# Mutating a nanobody against dynein light chain

The target is a eukaryotic dynein light chain: MNSESKPILKASDISDKLREEIFQITQQAISSNELERDMASTIKKQLDTQFGPTWHVIVGKNFGSYVTHEKGYFLYFYIGPLAFLVFKTA

The starting nanobody, numbered sequentially along its chain: QVQLQESGGGLVQPGGSLRLSCAASGFTLSDRNMRWYRQAPGEEREFVAFINARYDITNYADSVKGRFTISRDNGKNTLYLQMNSLKPEDTAVYFCVAREGKGTLSWGQGTQVTVSS

This is the structural model for those sequences.
Amino acid sequence: MNSESKPILKASDISDKLREEIFQITQQAISSNELERDMASTIKKQLDTQFGPTWHVIVGKNFGSYVTHEKGYFLYFYIGPLAFLVFKTA
Amino acid sequence: QVQLQESGGGLVQPGGSLRLSCAASGFTLSDRNMRWYRQAPGEEREFVAFINARYDITNYADSVKGRFTISRDNGKNTLYLQMNSLKPEDTAVYFCVAREGKGTLSWGQGTQVTVSS
Repeated sequence: MNSESKPILKASDISDKLREEIFQITQQAISSNELERDMASTIKKQLDTQFGPTWHVIVGKNFGSYVTHEKGYFLYFYIGPLAFLVFKTA
Repeated sequence: QVQLQESGGGLVQPGGSLRLSCAASGFTLSDRNMRWYRQAPGEEREFVAFINARYDITNYADSVKGRFTISRDNGKNTLYLQMNSLKPEDTAVYFCVAREGKGTLSWGQGTQVTVSS
């Protein structure tokens, strides 16, 4: 059993560098927030600031999704039981 | 009012084990991100372990990975730190920490762990 929770990639269209930056931003958001919505808001705002708008972030335990995204700007992964859907449009 | 009370510290030989407990009152433990910190004499407080609210997502300082395990029992509103394969460099006062909001932290009084032969 893992003693530390790490990201488990489920689907992506993204550079390795940006993926690792999103993982880091996500871990910081988990560390500083208790609620899923606050995690999503923190991640979205940081990505808009650092990489330009427009990012969208969904955080939850159990959801289906199908989205259109800018090529190279899509990441779907889990940390523990939480799913993180992160993508950019326009 | 957030209150945190640690226990389970003591003197142990290198290679030994201890389990620290932190009884929480004034809040539901599973609603808060929780941490263990430690402080050796003359040093700054050092992060040890983190467990997030509700989902038990965990992180550890590199110095304790594979040896320490953070956990909680929501029925007892108690946070734990299982410490295995203890080393002299683990000697410190261990603190249970909860976030109160707006960057304010609530700290327990600490429990002394001493690893010495």

All structures and outcomes here are a model's predictions, and none is an experimental measurement.

## Candidate 1: R99T and G101S

Both mutations lie in the nanobody's CDR3. Arg99 forms a salt bridge with target Glu34 and hydrogen-bonds to the backbone of target Ser32, while Gly101 has no consistent partner.

Predicted binding is reduced relative to the starting design, which remains the incumbent. Thr99 only grazes Glu34, Ser101 adds no contact, and binder Asn33 loses its backbone hydrogen bond to Glu34. The missing arginine is the likelier cause, though the mutations are not separated.

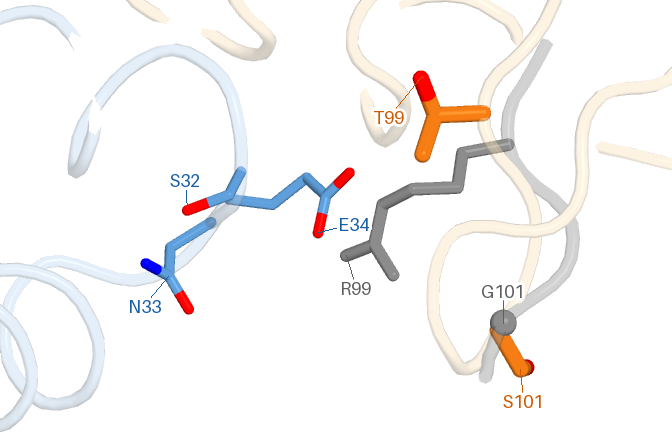
R99T and G101S beside target Ser32, Asn33 and Glu34, with old side chains gray, new ones orange and target residues blue. Throughout, dashed lines are the polar contacts of just the one model drawn; the description keeps to bonds found in a majority of the models.

## Candidate 2: F50S and Y55F

In CDR2, Phe50 rests on target Ile30 and Ser31. Binder Tyr55 hydrogen-bonds to target Glu36 and lies against Lys61, Pro81 and Leu82.

The pair is predicted to be damaging. Ser50 loses touch with the target, while Phe55 keeps its packing and adds target Met39 but lacks the hydrogen bond. Either loss could contribute.

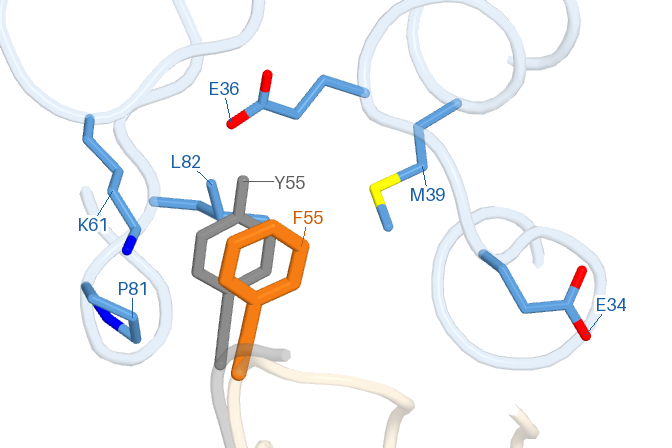
Y55F among target Glu36, Met39, Lys61, Pro81 and Leu82.

## Candidate 3: N33T and R99T

Binder Asn33, in CDR1, hydrogen-bonds to the backbone of target Ile30, Ser31 and Asn33, where a helix ends. It is replaced along with Arg99, the salt-bridge partner of target Glu34.

Predicted binding is greatly reduced. Thr33 merely brushes target Ser31 and Glu34, and Thr99 makes no lasting contact. Threonine is probably too short to reach the backbone groups that the asparagine amide serves.

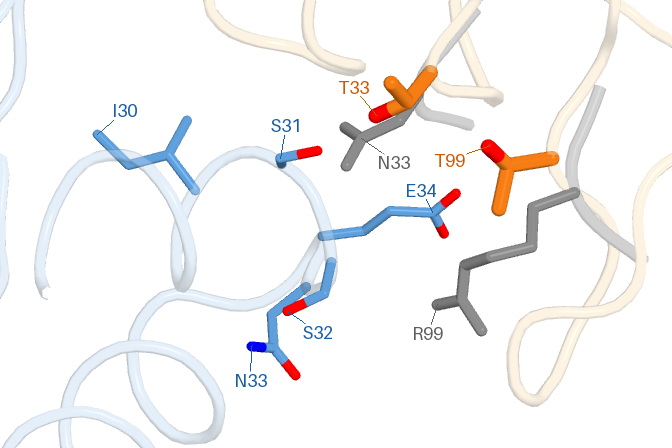
N33T and R99T along target Ile30 to Glu34.

## Candidate 4: D31T

Binder Asp31 sits in CDR1, in glancing contact with target Glu34.

Predicted binding is essentially unchanged, and the incumbent stays. Thr31 is just as peripheral, which may be why removing a negative charge matters so little.

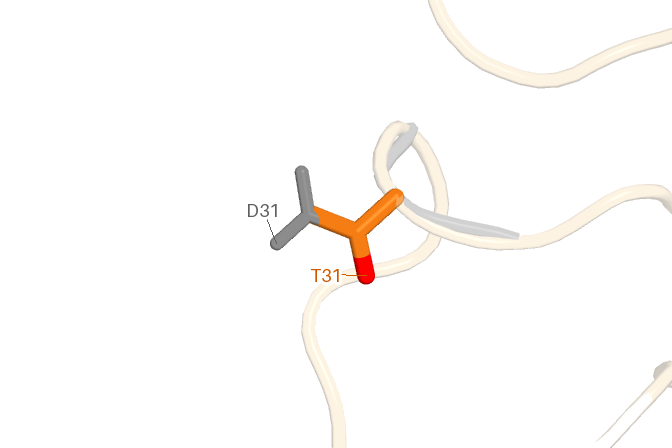
D31T, with no target residue near enough to draw.

## Candidate 5: N33F

An aromatic ring replaces the amide of binder Asn33, which bonds to the end of the target helix.

This mutation alone is predicted to be severely damaging. The nanobody can no longer be placed reliably, so there are no new contacts to read. Added bulk and lost hydrogen bonds are both plausible causes.

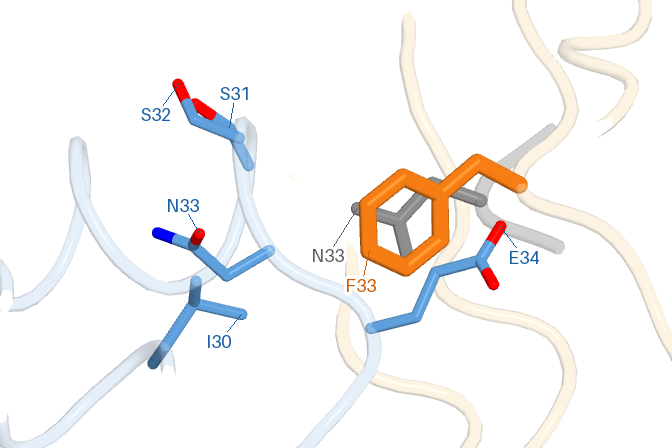
N33F with target residues Ile30 to Glu34.

## Candidate 6: N59D and R99V

Asn59 in CDR2 lightly touches target Glu4, Ser5 and Gln27, while binder Arg99 holds target Ser32 and Glu34.

Predicted binding is sharply reduced, and the binding geometry becomes uncertain. An acid near Glu4 and the loss of a base near Glu34 could both be unfavorable, but that is an inference from chemistry alone.

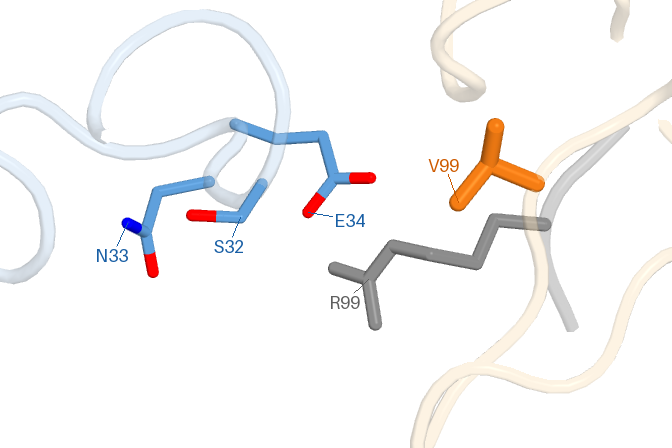
R99V with target Ser32, Asn33 and Glu34.

## Candidate 7: D56H

Asp56, in CDR2, just brushes target Ser5.

Histidine is predicted to be tolerated, with no clear gain, and is not kept. His56 has the same marginal contact, and binder Asn59 settles against target Glu4. Position 56 seems to contribute little.

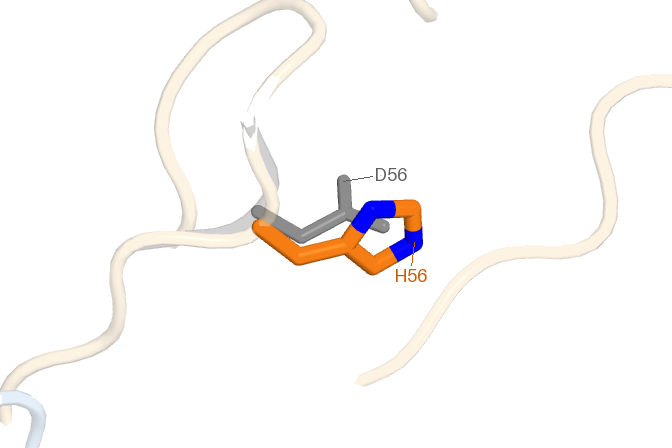
D56H, with no target residue within drawing range.

## Candidate 8: F50I and N59F

Binder Phe50 covers target Ile30 and Ser31, whereas binder Asn59 scarcely reaches target Glu4, Ser5 and Gln27.

Predicted binding is improved, and this candidate becomes the incumbent. Phe59 lies against target Glu4, Gln27 and Ile30, and Ile50 retains Ser31. Binder Arg35 loses a hydrogen bond to Ser31, and binder Ile57 its contact with Ser5. The new ring probably outweighs these losses by burying more of the helix face, although Ile50 may share the credit.

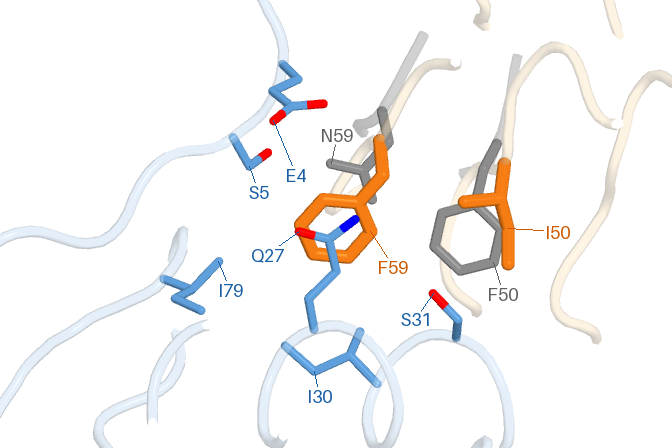
N59F and F50I near target Glu4, Gln27, Ile30 and Ser31.

## Candidate 9: N33L and Y55K

In the new incumbent, binder Asn33 still bonds to the target backbone, and Tyr55 still meets target Glu36, Lys61, Pro81 and Leu82.

Replacing both is predicted to be highly damaging, and no dependable arrangement of the complex emerges. Leucine cannot supply the amide's hydrogen bonds, and lysine may sit poorly beside target Lys61.

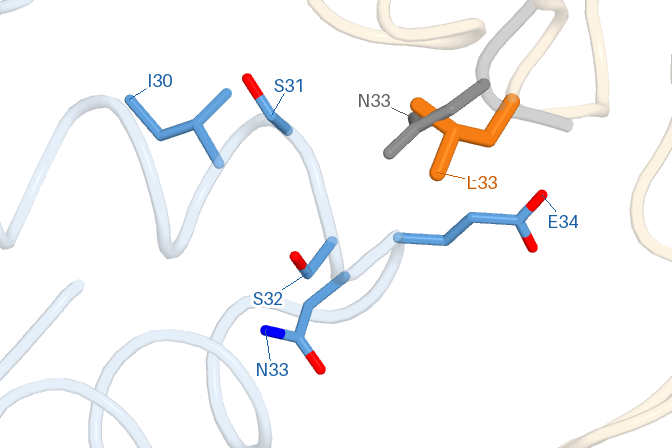
N33L with the target segment from Ile30 to Glu34.

## Candidate 10: A53S and F59N

Ala53 in CDR2 leans on target Glu34. Binder Phe59, which contacts target Glu4, Gln27 and Ile30, reverts to asparagine.

Predicted binding is strongly reduced. Asn59 loses Ile30 and only skims Glu4 and Gln27, Ser53 hardly meets Glu34, and binder Tyr60 loses its backbone hydrogen bond to Glu4. This fits an important role for the ring, though the serine could also be costly.

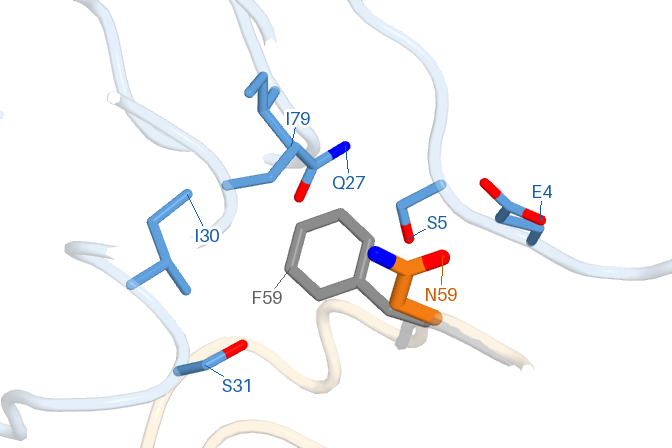
F59N near target Glu4, Gln27 and Ile30.

## Candidate 11: T58V

Thr58 in CDR2 hydrogen-bonds to target Ser5 through its own backbone. Valine keeps the branched shape but swaps a hydroxyl for a methyl.

The mutation is predicted to be advantageous and joins F50I and N59F in the incumbent. Val58 preserves the Ser5 bonds and nestles against target Asn2 and Glu4, while framework residues Tyr60 and Ile70 gain hydrogen bonds to Asn2. A less polar surface may help the target's N-terminal tail lie along the nanobody.

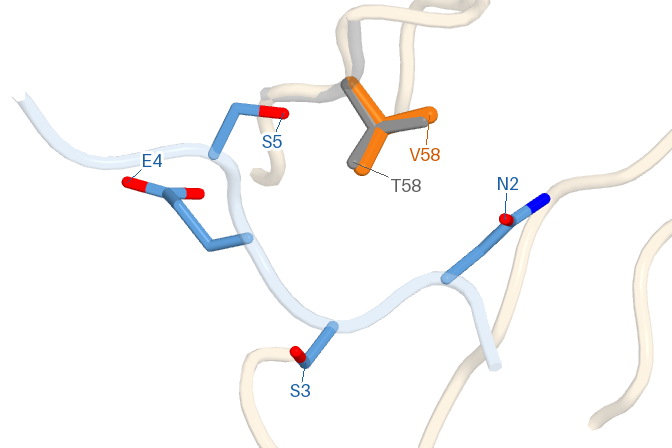
T58V beside target Asn2, Ser3, Glu4 and Ser5.

## Candidate 12: N33D

Binder Asn33, bonded to the backbone of target Ile30, Ser31 and Asn33, becomes an acid of almost identical shape.

Predicted binding is greatly reduced against the updated incumbent. Asp33 keeps its main-chain bond to target Glu34 but loses the side-chain bonds and brings a negative charge close to that glutamate. Shape is apparently insufficient: a carboxylate cannot donate hydrogen bonds to backbone carbonyls.

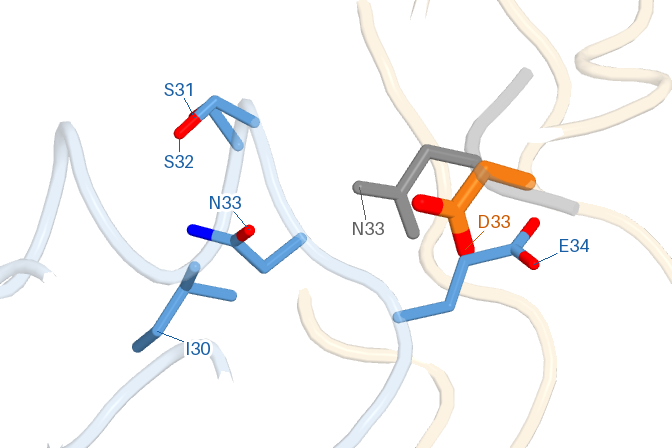
N33D next to target Ile30, Ser31, Asn33 and Glu34.

## Candidate 13: N33H

Histidine, another hydrogen-bond donor, takes the place of binder Asn33 at the end of the target helix.

The substitution is predicted to be very damaging. His33 bonds to the backbone of target Ile30 and Asn33, but the bonds to Ser31 and Glu34 disappear, and binder Ala53 comes away from Glu34. The site seems to need asparagine's geometry as well as its polarity.

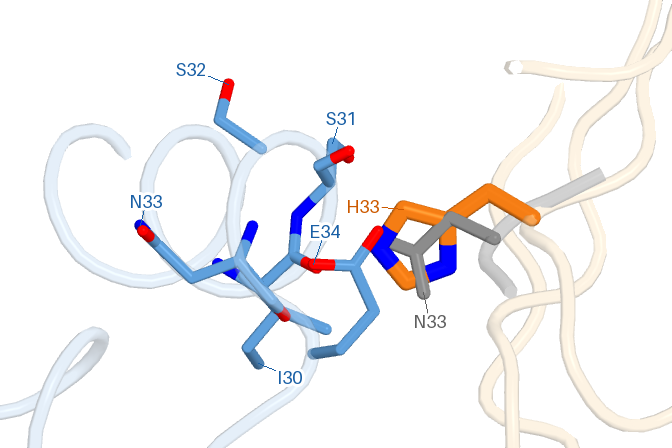
N33H facing target Ile30 to Glu34.

## Candidate 14: N33H and Y55N

The same replacement of the backbone-binding Asn33 comes with a shortening of binder Tyr55, which spans target Glu36, Lys61, Pro81 and Leu82.

Again, predicted binding is much reduced. His33 recovers only part of the hydrogen bonding, and Asn55 retains only Pro81. Since N33H is so costly by itself, the effect of Y55N is unclear.

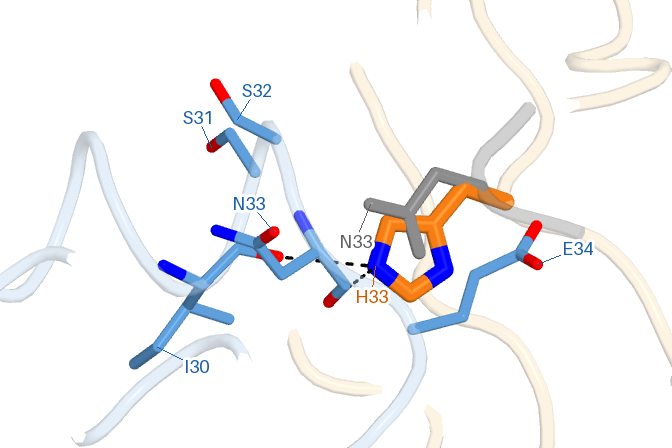
N33H alongside target Ile30, Ser31, Ser32, Asn33 and Glu34.

## Candidate 15: Y55M and R99N

Binder Tyr55 bonds to target Glu36 and covers the patch around Pro81, while binder Arg99 engages target Ser32 and Glu34.

Together the mutations are predicted to be tolerated, and the incumbent stands. Met55 loses Glu36 but stays against target Lys61, Pro81 and Leu82. Asn99 hydrogen-bonds to Glu34, and binder Ile57 picks up Pro81. Neither the tyrosine hydroxyl nor the salt bridge appears essential when the packing and a polar partner for Glu34 remain.

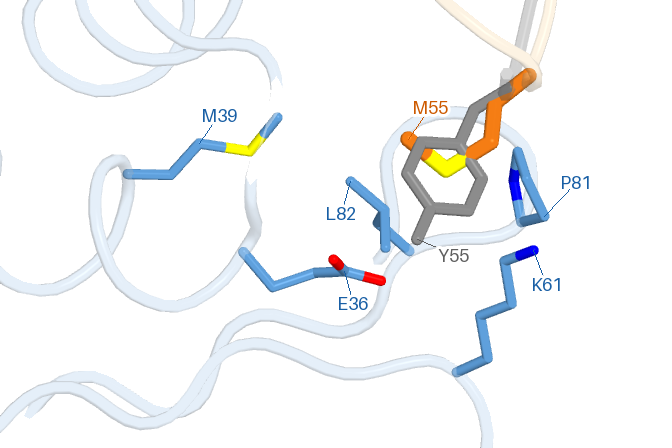
Y55M among target Glu36, Met39, Lys61, Pro81 and Leu82.

## Candidate 16: R32N and N33F

In CDR1, Arg32 only grazes target Glu34, while its neighbor Asn33 bonds to the target backbone.

The combination is predicted to be severely damaging. Asn32 stays marginal. Phe33 spreads over target Ile30 to Glu34 without hydrogen bonds, and binder Asn52 and Ala53 lose their packing. N33F alone also carries a large penalty, suggesting that broad contact cannot replace those bonds.

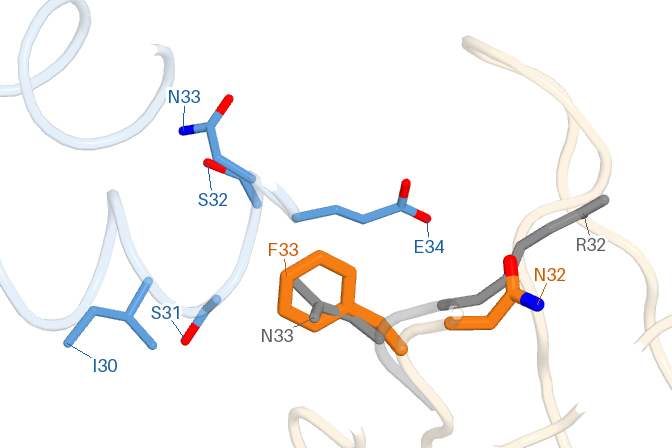
N33F and R32N along target Ile30 to Glu34.

## Candidate 17: N52R and I57F

Both CDR2 residues touch target Ile30, and Ile57 also fits against target Ile79 and Leu82.

Predicted binding is drastically reduced, with no trustworthy placement of the nanobody. The larger side chains may crowd this hydrophobic patch, but there are no contacts to show which is responsible.

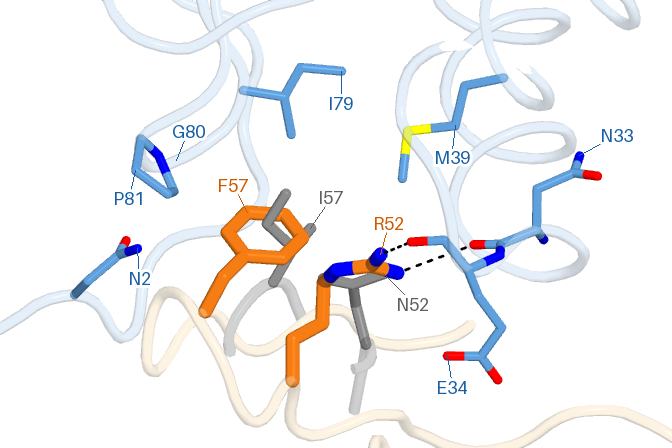
I57F and N52R with target residues including Glu34, Met39, Ile79 and Pro81.

## The design with F50I, T58V and N59F

Candidate 11 is the best overall. Its predicted binding is greatly improved over the start, and its interface is modelled with confidence.

Its sequence is: QVQLQESGGGLVQPGGSLRLSCAASGFTLSDRNMRWYRQAPGEEREFVAIINARYDIVFYADSVKGRFTISRDNGKNTLYLQMNSLKPEDTAVYFCVAREGKGTLSWGQGTQVTVSS

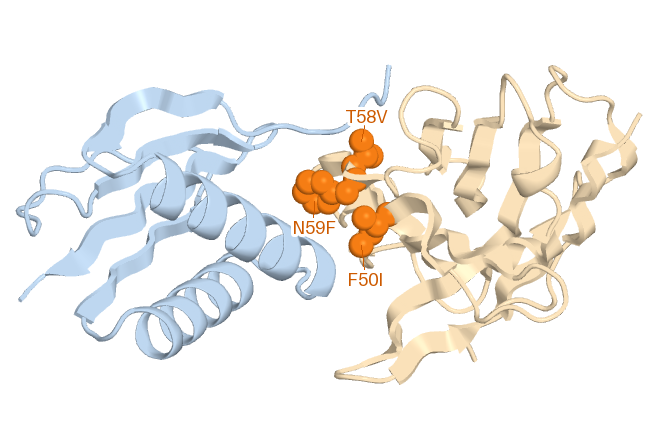
The final complex, with the target pale blue, the binder pale orange and the side chains changed by F50I, T58V and N59F as orange spheres.

## What this target wants from a binder

Above all, the predictions favor asparagine at binder position 33, where a compact, neutral amide can bond to the backbone at the end of the target helix. Aspartate, histidine and phenylalanine are each very damaging alone, and threonine and leucine appear only in very damaging pairs.

Across CDR2, they favor well-fitted hydrophobic side chains. Phe59 with Ile50 covers target Gln27, Ile30 and Ser31, and binder Ile57 meets target Ile30, Ile79 and Leu82. Binder Val58 supports the target's N-terminal tail while its backbone pairs with Ser5, and framework Tyr60 and Lys65 help hold target Glu4.

Binder position 55 appears to suit a long, largely nonpolar side chain that reaches target Lys61, Pro81 and Leu82, and position 99 a polar one that bonds to target Glu34. Tyrosine with arginine and methionine with asparagine serve about equally. Peripheral binder positions 31 and 56 each accept the one substitution tried.

Besides changes to binder Asn33, the predictions argue against threonine or valine at 99, small polar residues at 50 or 59, and enlarging 52 and 57 together, although each of these warnings rests on paired mutations.